# Tuning a minibinder against a Gordonia NIPSNAP protein

The target is a NIPSNAP domain-containing protein from Gordonia.

Target sequence: MRKDHDLSEAVYIVDRVVTAPGAGREFVRRYRNEYVPAAARRGLVLDSVLVSPPLWLDHDVNTVTAVLAVADVDAWWAAALAARHDPDPSAWWSEVAPLIESRSRTSAARDLNLAALADV

Starting binder sequence: MSSSITEEEIIELLKEILKELKEDLKNGNFDPEFSKSMIDKIEHALESGDFKEIKKVAFETFTWFL

Structure prediction before any mutation:
């Protein structure tokens, strides 16, 4: 399977979202159905969505970790530059803000890739 | 075209964002604590002349646009 080789250069975007109490399932539904398809058109491909604890809570927060991948650092920059003046991602986050208690986002790479990424 | 972004291009992009953040702060259009924090980080990185520090701040800044 070619996936491991193709992903060896990937840069990941990691969303960590603490949802509002009881909003975990609805946030993940909207993320998968609305955010992910739009992100894919920008070159950000969904890798995984993890939910903590591993059950939907009706009266408490869920913590959602969603991971998107871009092919490499050049694709990451191309996507970032294209998105910089695109109002749509920002508008989506504003629209779902009532479902969110807090969020953070980081970009990361596999540790074994870091020497190659430094050269670019 | 698939050439890598250059050091000069990253520096110019950060200068553009810095100008935009300062304008947003002046106009009250954005979260002032977030804008002040990012302005401080970008200014210190650019003043340092250390491209590794500049690249670090660029990754942190542009991640939010993706």
């Amino acid at each position: 399977m070619r996936k491991d080789h193709d992903l060896s250069e990937a840069v990941y975007i990691v969303d960590r979202v603490v949802t509002a109490p009881g909003a975990g399932r609805e946030f993940v539904r909207r993320y998968r159905n609305e955010y992910v398809p739009a992100a894919a058109r920008r070159g950000l491909v969904l890798d995984s969505v993890l939910v903590s604890p591993p059950l939907w809570l009706d009266h408490d927060v869920n913590t959602v970790t969603a991971v998107l991948a871009v092919a490499d650092v050049d694709a990451w920059w191309a996507a970032a530059l294209a998105a910089r003046h695109d109002p749509d991602p920002s508008a989506w986050w504003s629209e779902v803000a009532p479902l969110i208690e807090s969020r953070s986002r980081t970009s990361a790479a596999r540790d074994l890739n870091l020497a190659a990424l430094a050269d670019v | 075209m698939s050439s890598s972004i250059t050091e000069e291009e990253i520096i110019e992009l950060l200068k553009e964002i810095l100008k935009e953040l300062k304008e947003d702060l002046k106009n009250g259009n954005f979260d002032p604590e977030f804008s002040k924090s990012m302005i401080d980080k970008i200014e210190h990185a650019l003043e340092s002349g250390d491209f590794k520090e500049i690249k670090k701040v660029a990754f942190e800044t542009f991640t939010w646009f993706l």

All structures and binding effects described here were computed, not measured.

## Round 1: W64Y

W64Y, in the binder's third helix, was predicted to be neutral. Trp64 had rested against Arg103 and Ser104 on a target strand. Tyrosine instead lay against the neighboring Arg105 and hydrogen-bonded to its backbone. One set of contacts apparently made up for the other, and the starting design remained the baseline.

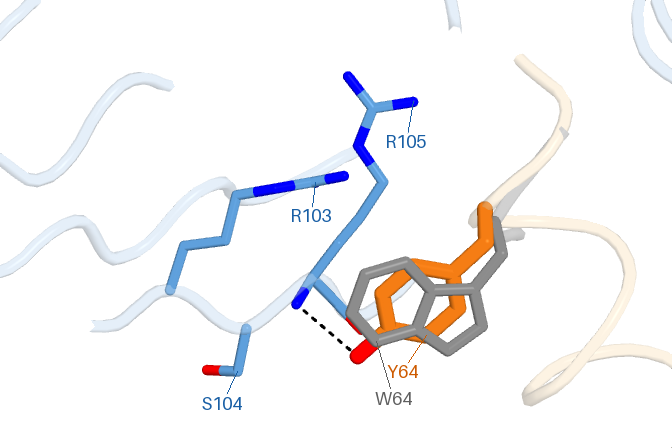
W64Y beside target Arg103, Ser104 and Arg105, with the old side chain in gray, the new one in orange and target residues in blue. In every panel, a dashed line is a polar contact in that particular model; the discussion ignores those that don't recur across predictions.

## Round 2: K55I

Predicted affinity was essentially unchanged by K55I, also in helix 3. Lys55 had donated a hydrogen bond to the backbone of the target's last residue, Val120, while isoleucine only grazed target Trp77. A bond to a potentially mobile chain end may be worth little. The baseline kept its lysine.

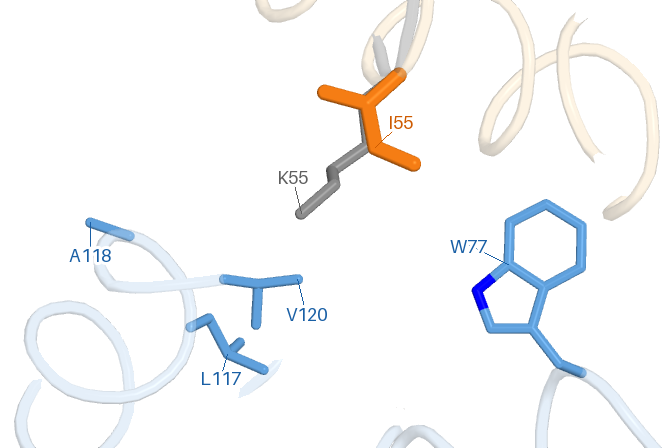
K55I with target Trp77, Leu117, Ala118 and Val120.

## Round 3: L66Y

With L66Y, at the binder's C-terminus, predicted affinity fell. Leu66 had nestled among target Ile13, Leu44, Trp76, Ala79 and Ala80, its backbone hydrogen-bonded to Tyr35 and Arg42.

Tyrosine kept those nonpolar contacts and added hydrogen bonds to the backbone of Trp76 and Ala80, while its own backbone traded Arg42 for Arg105. The extra bonds did not pay off, perhaps because a rigid ring with a polar tip fits this pocket less well than an aliphatic chain. Leucine stayed.

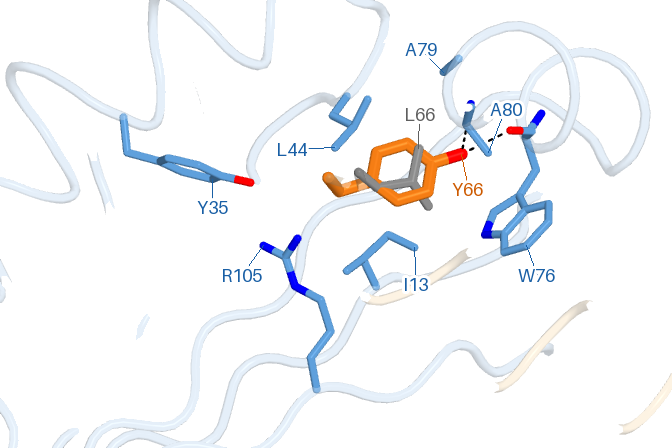
L66Y among target Ile13, Tyr35, Leu44, Trp76, Ala79, Ala80 and Arg105.

## Round 4: F59A

F59A was predicted to impair binding and was not kept. From helix 3, Phe59 had covered Val73 and Trp76 on a target helix. The alanine variant could not be placed reliably, so its contacts are unknown, but replacing a ring with a methyl group probably left this hydrophobic patch unfilled.

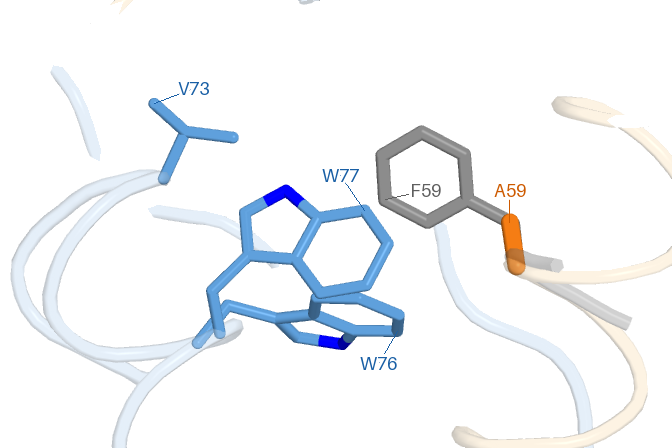
F59A near target Val73, Trp76 and Trp77.

## Round 5: F62L

Predicted affinity rose with F62L, which became the new baseline. Phe62, in helix 3, had leaned on target Trp76, Trp77, Ala80 and Arg84, whereas leucine only brushed the tryptophans.

Elsewhere, binder Leu13 and Phe59 gained contact with target Trp77, although binder Leu66 lost touch with target Leu44. The large ring may have been holding its neighbors away from Trp77, so that a smaller side chain let them settle.

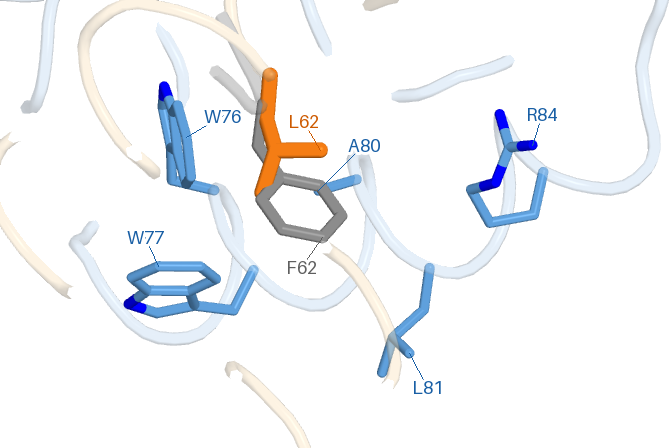
F62L with target Trp76, Trp77, Ala80, Leu81 and Arg84.

## Round 6: E16S

E16S, in helix 1, brought a predicted gain and was carried forward. Glu16 had formed a salt bridge with target Arg84, and serine made a hydrogen bond to the same residue.

The contacts alone do not explain why this was favored. One possibility is that binder Glu20 already paired with Arg84, making another nearby carboxylate redundant and costly to strip of water.

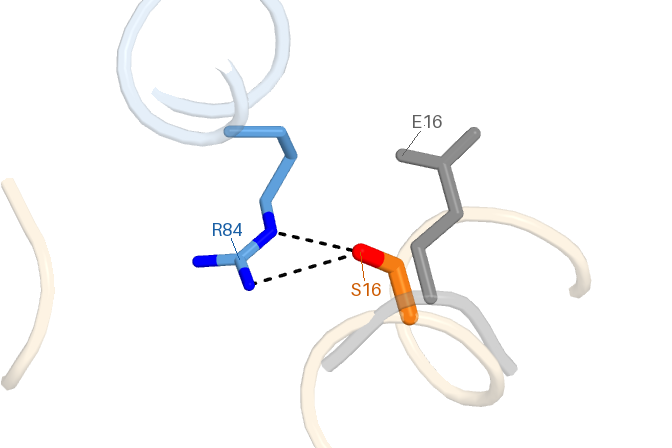
E16S next to target Arg84.

## Round 7: T63W

T63W caused a large predicted loss and was discarded. Thr63, in helix 3, had sat against target Arg105 and Thr106, hydrogen-bonding to Ser107 and, through its own backbone, to Arg105. No trustworthy binding mode emerged for the variant. Tryptophan lacks threonine's hydroxyl and was probably too bulky for a site so close to the target's strand.

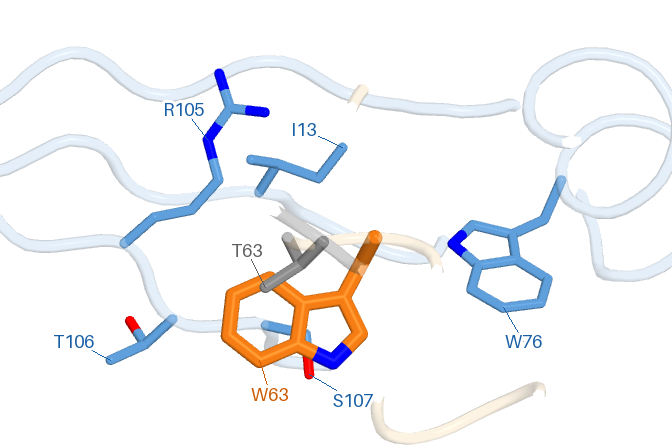
T63W with target Ile13, Trp76, Arg105, Thr106 and Ser107.

## Round 8: L66K

Predicted affinity dropped sharply with L66K, so the baseline stood. Leu66 had been surrounded by target Ile13, Trp76, Ala79 and Ala80, with its backbone held by Tyr35, Arg42 and Arg105. The lysine variant's placement was too uncertain to interpret. A positive charge would plausibly be unwelcome in a nonpolar pocket bordered by arginines.

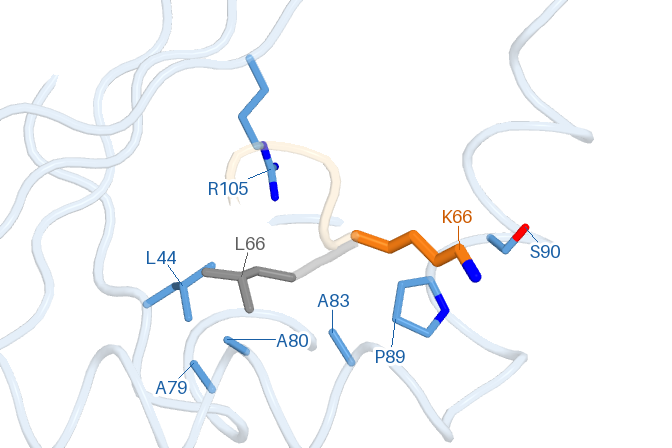
L66K near target Leu44, Ala79, Ala80, Ala83 and Arg105.

## Round 9: F59I

F59I was predicted to be strongly deleterious and was dropped. Phe59 had spanned target Val73, Trp76 and Trp77, but isoleucine reached only the tryptophans. Binder Leu13 and Ala58 also lost Trp77, and Leu13 lost target Ala80.

New contacts from binder Leu62 and Leu66 did not compensate. Hydrophobicity alone seemed insufficient at position 59, where the ring's reach and flat shape probably mattered too.

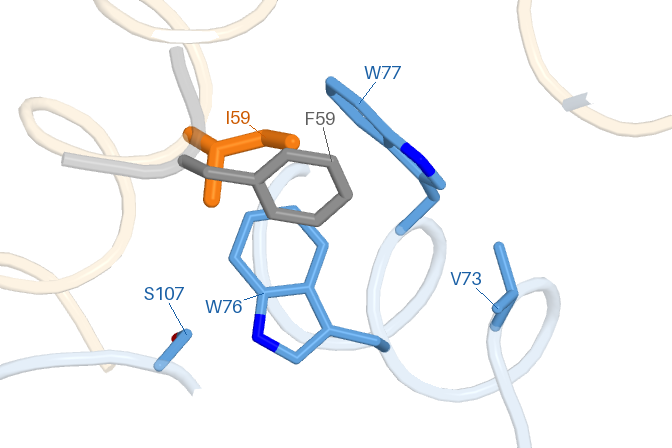
F59I with target Val73, Trp76, Trp77 and Ser107.

## Round 10: I10L

I10L, in helix 1, lowered predicted affinity steeply and was rejected. Both isomers touched target Trp77, so the direct contact offered no explanation.

Nearby, binder Leu13 lost target Trp77 and Ala80, even as binder Leu62 gained Trp77 and Leu66 regained target Leu44. Moving the side chain's branch point may have disturbed how the binder's helices fitted together around the tryptophan.

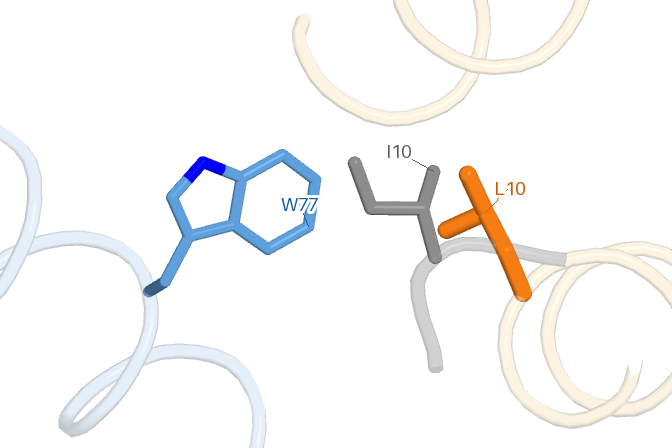
I10L beside target Trp77.

## Round 11: S3R + F59L

Together, S3R + F59L decreased predicted affinity, and neither was kept. In the binder's N-terminal loop, Ser3 had skimmed target Asp74, and arginine made only glancing contact with Asp74 and Leu81.

Leu59 retained target Trp76 and Trp77 but, like isoleucine, missed Val73. That fits a preference for phenylalanine, though the effects of the two mutations could not be separated.

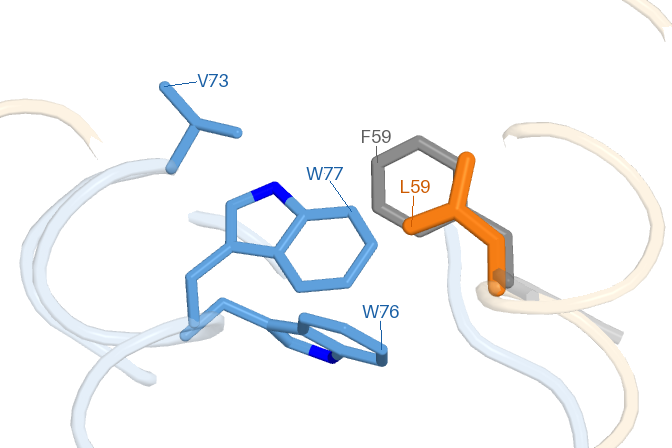
F59L with target Val73, Trp76 and Trp77.

## Round 12: I5V + I10L

A large predicted loss followed I5V + I10L, leaving the baseline as it was. In the N-terminal loop, Ile5 had touched target Trp77 and Leu81, while the shorter valine reached only Trp77. Leu10 still met Trp77, but binder Leu13 again lost target Trp77 and Ala80, and binder Ile17 lost target Arg84.

Added contacts from binder Leu62 and Thr63 did not make up the difference. Since I10L alone had already caused a large predicted loss, the valine's share was unclear.

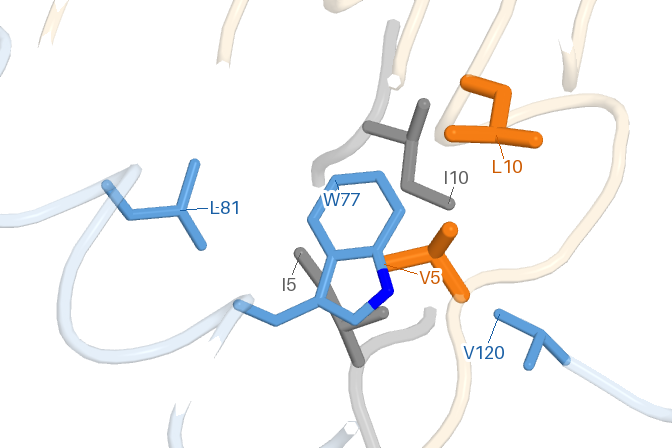
I5V + I10L near target Trp77, Leu81 and Val120.

## Round 13: F59N

F59N was predicted to impair binding severely and was set aside. Asparagine found a hydrogen bond to target Ser107 but gave up the ring's contacts with Val73, Trp76 and Trp77.

Binder Leu62 settled against target Trp76, Trp77 and Ala80, while binder Leu13 lost Trp77 and Ala80 and Ile5 lost target Leu81. A polar bond appeared to be a poor exchange for covering this hydrophobic surface.

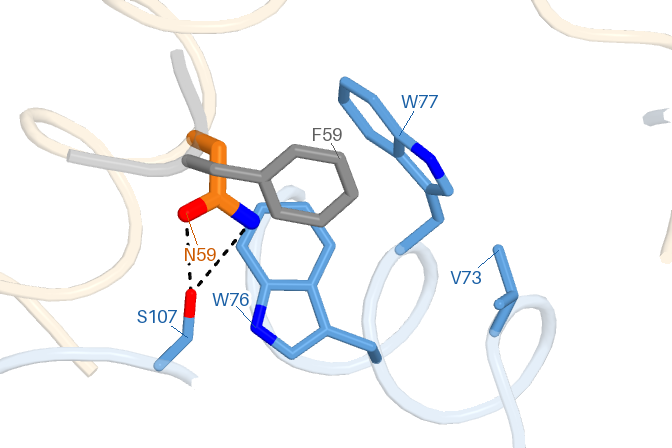
F59N with target Val73, Trp76, Trp77 and Ser107.

## Round 14: L62N

Predicted affinity held about level with L62N, and leucine was retained. Where Leu62 had lightly touched target Trp76 and Trp77, asparagine rested on Ala80. Binder Ser16 also drew up against target Arg84.

Leucine and asparagine are similar in size but very different in polarity. Their near tie, together with round 5, suggested that modest size mattered more than hydrophobicity here.

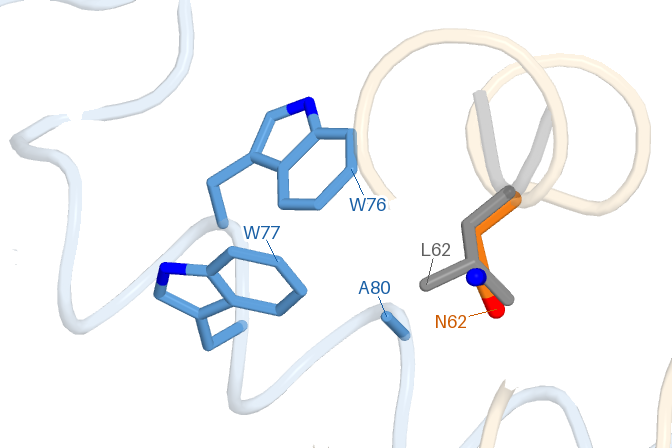
L62N beside target Trp76, Trp77 and Ala80.

## Round 15: I17A + L66M

Predicted affinity increased with I17A + L66M, and both mutations joined the baseline. In helix 1, Ile17 had pressed against target Arg84, which alanine scarcely reached. Compared with leucine, Met66 gave up target Ile13, picked up Leu44 and kept Trp76, Ala79 and Ala80. Its backbone still bonded to Arg42, but no longer to Tyr35 or Arg105.

Binder Ser16 gained close contact with target Arg84, as did Leu62 with Ala80, while binder Ile5 and Thr63 lost target Leu81 and Thr106, respectively. Flexible methionine may have suited the pocket, or alanine may have made room around Arg84. Neither mutation was tested alone, so neither could take the credit.

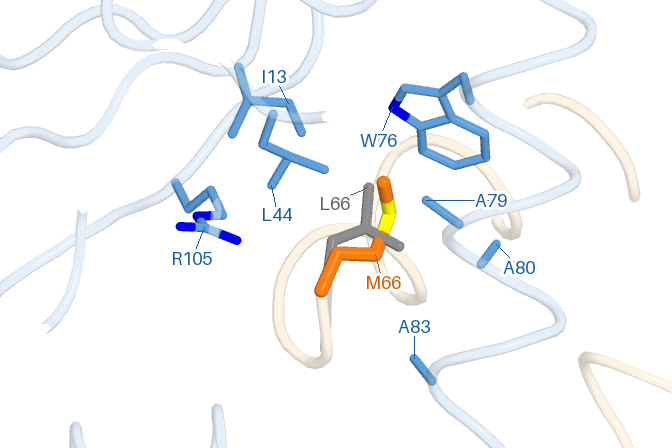
L66M among target Ile13, Leu44, Trp76, Ala79, Ala80, Ala83 and Arg105.

## Round 16: S4Y + M66E

S4Y + M66E sent predicted affinity far below the baseline and was not adopted. In the N-terminal loop, Tyr4 made fuller contact with target Asp74 than serine had. Glu66 kept target Ala79 but lost methionine's packing against Leu44, Trp76 and Ala80, despite new hydrogen bonds involving Tyr35 and the Ala80 backbone.

Binder Thr63 gained target Ile13 but lost its bond to Ser107, and binder Leu13 and Lys55 lost target Ala80 and Trp77, respectively. As with lysine, a charge in the nonpolar pocket was a likely cause, although S4Y may have contributed.

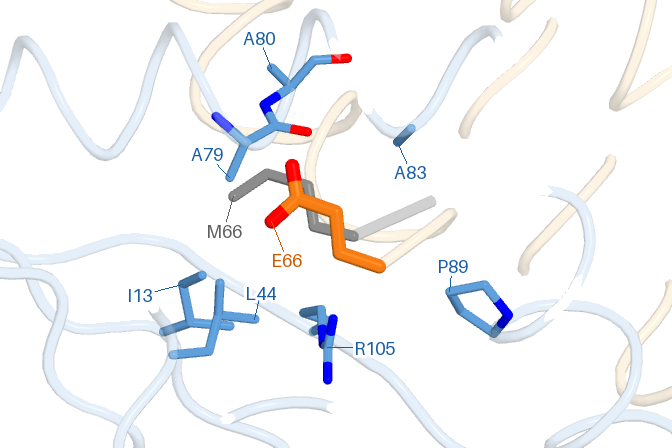
M66E near target Ile13, Leu44, Ala79, Ala80 and Arg105.

## The final design

The best design came from round 15 and carried E16S + I17A + F62L + L66M. Its predicted affinity was far higher than that of the starting binder, and its interface was modelled with confidence.

Final binder sequence: MSSSITEEEIIELLKSALKELKEDLKNGNFDPEFSKSMIDKIEHALESGDFKEIKKVAFETLTWFM

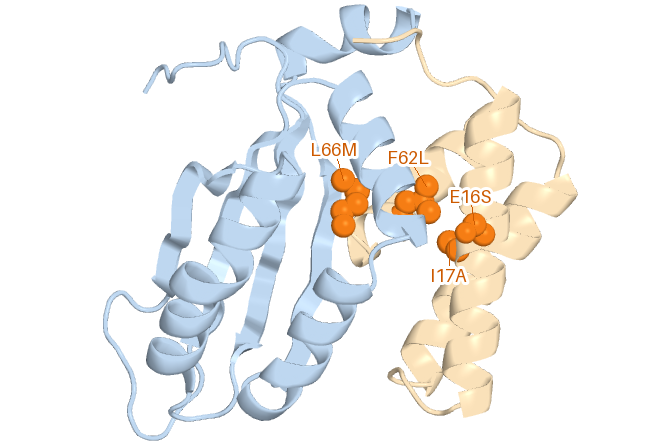
The final complex, with the target in pale blue, the binder in pale orange and side chains that differ from the start as orange spheres.

## What this target wants from a binder

The predictions favored a close, mostly hydrophobic fit around target Trp77, supplied by binder Ile5, Ile10, Leu13, Lys55, Ala58 and Phe59. Phenylalanine was preferred at 59, where it also covered target Val73 and Trp76, and isoleucine was preferred over leucine at 10. Several large predicted losses coincided with Leu13 slipping off Trp77, making that contact worth watching. Position 62 did better with a medium-sized side chain than with phenylalanine.

At position 66, the predictions favored an aliphatic chain, leucine or methionine, lying against target Trp76, Ala79 and Ala80 with its backbone bonded to Arg42. Along the target's strand, they favored the small, hydrogen-bonding Thr63 beside Arg105 and Ser107, while position 64 accepted either tryptophan or tyrosine. Around target Arg84, the preferred arrangement was a salt bridge from binder Glu20 with serine at 16. Alanine at 17 was supported only in combination with Met66.

The changes to avoid, by these predictions, were smaller side chains at 59, leucine at 10, tryptophan at 63, and tyrosine or a charged residue at 66. New hydrogen bonds did not rescue designs that gave up hydrophobic packing at 59 or 66.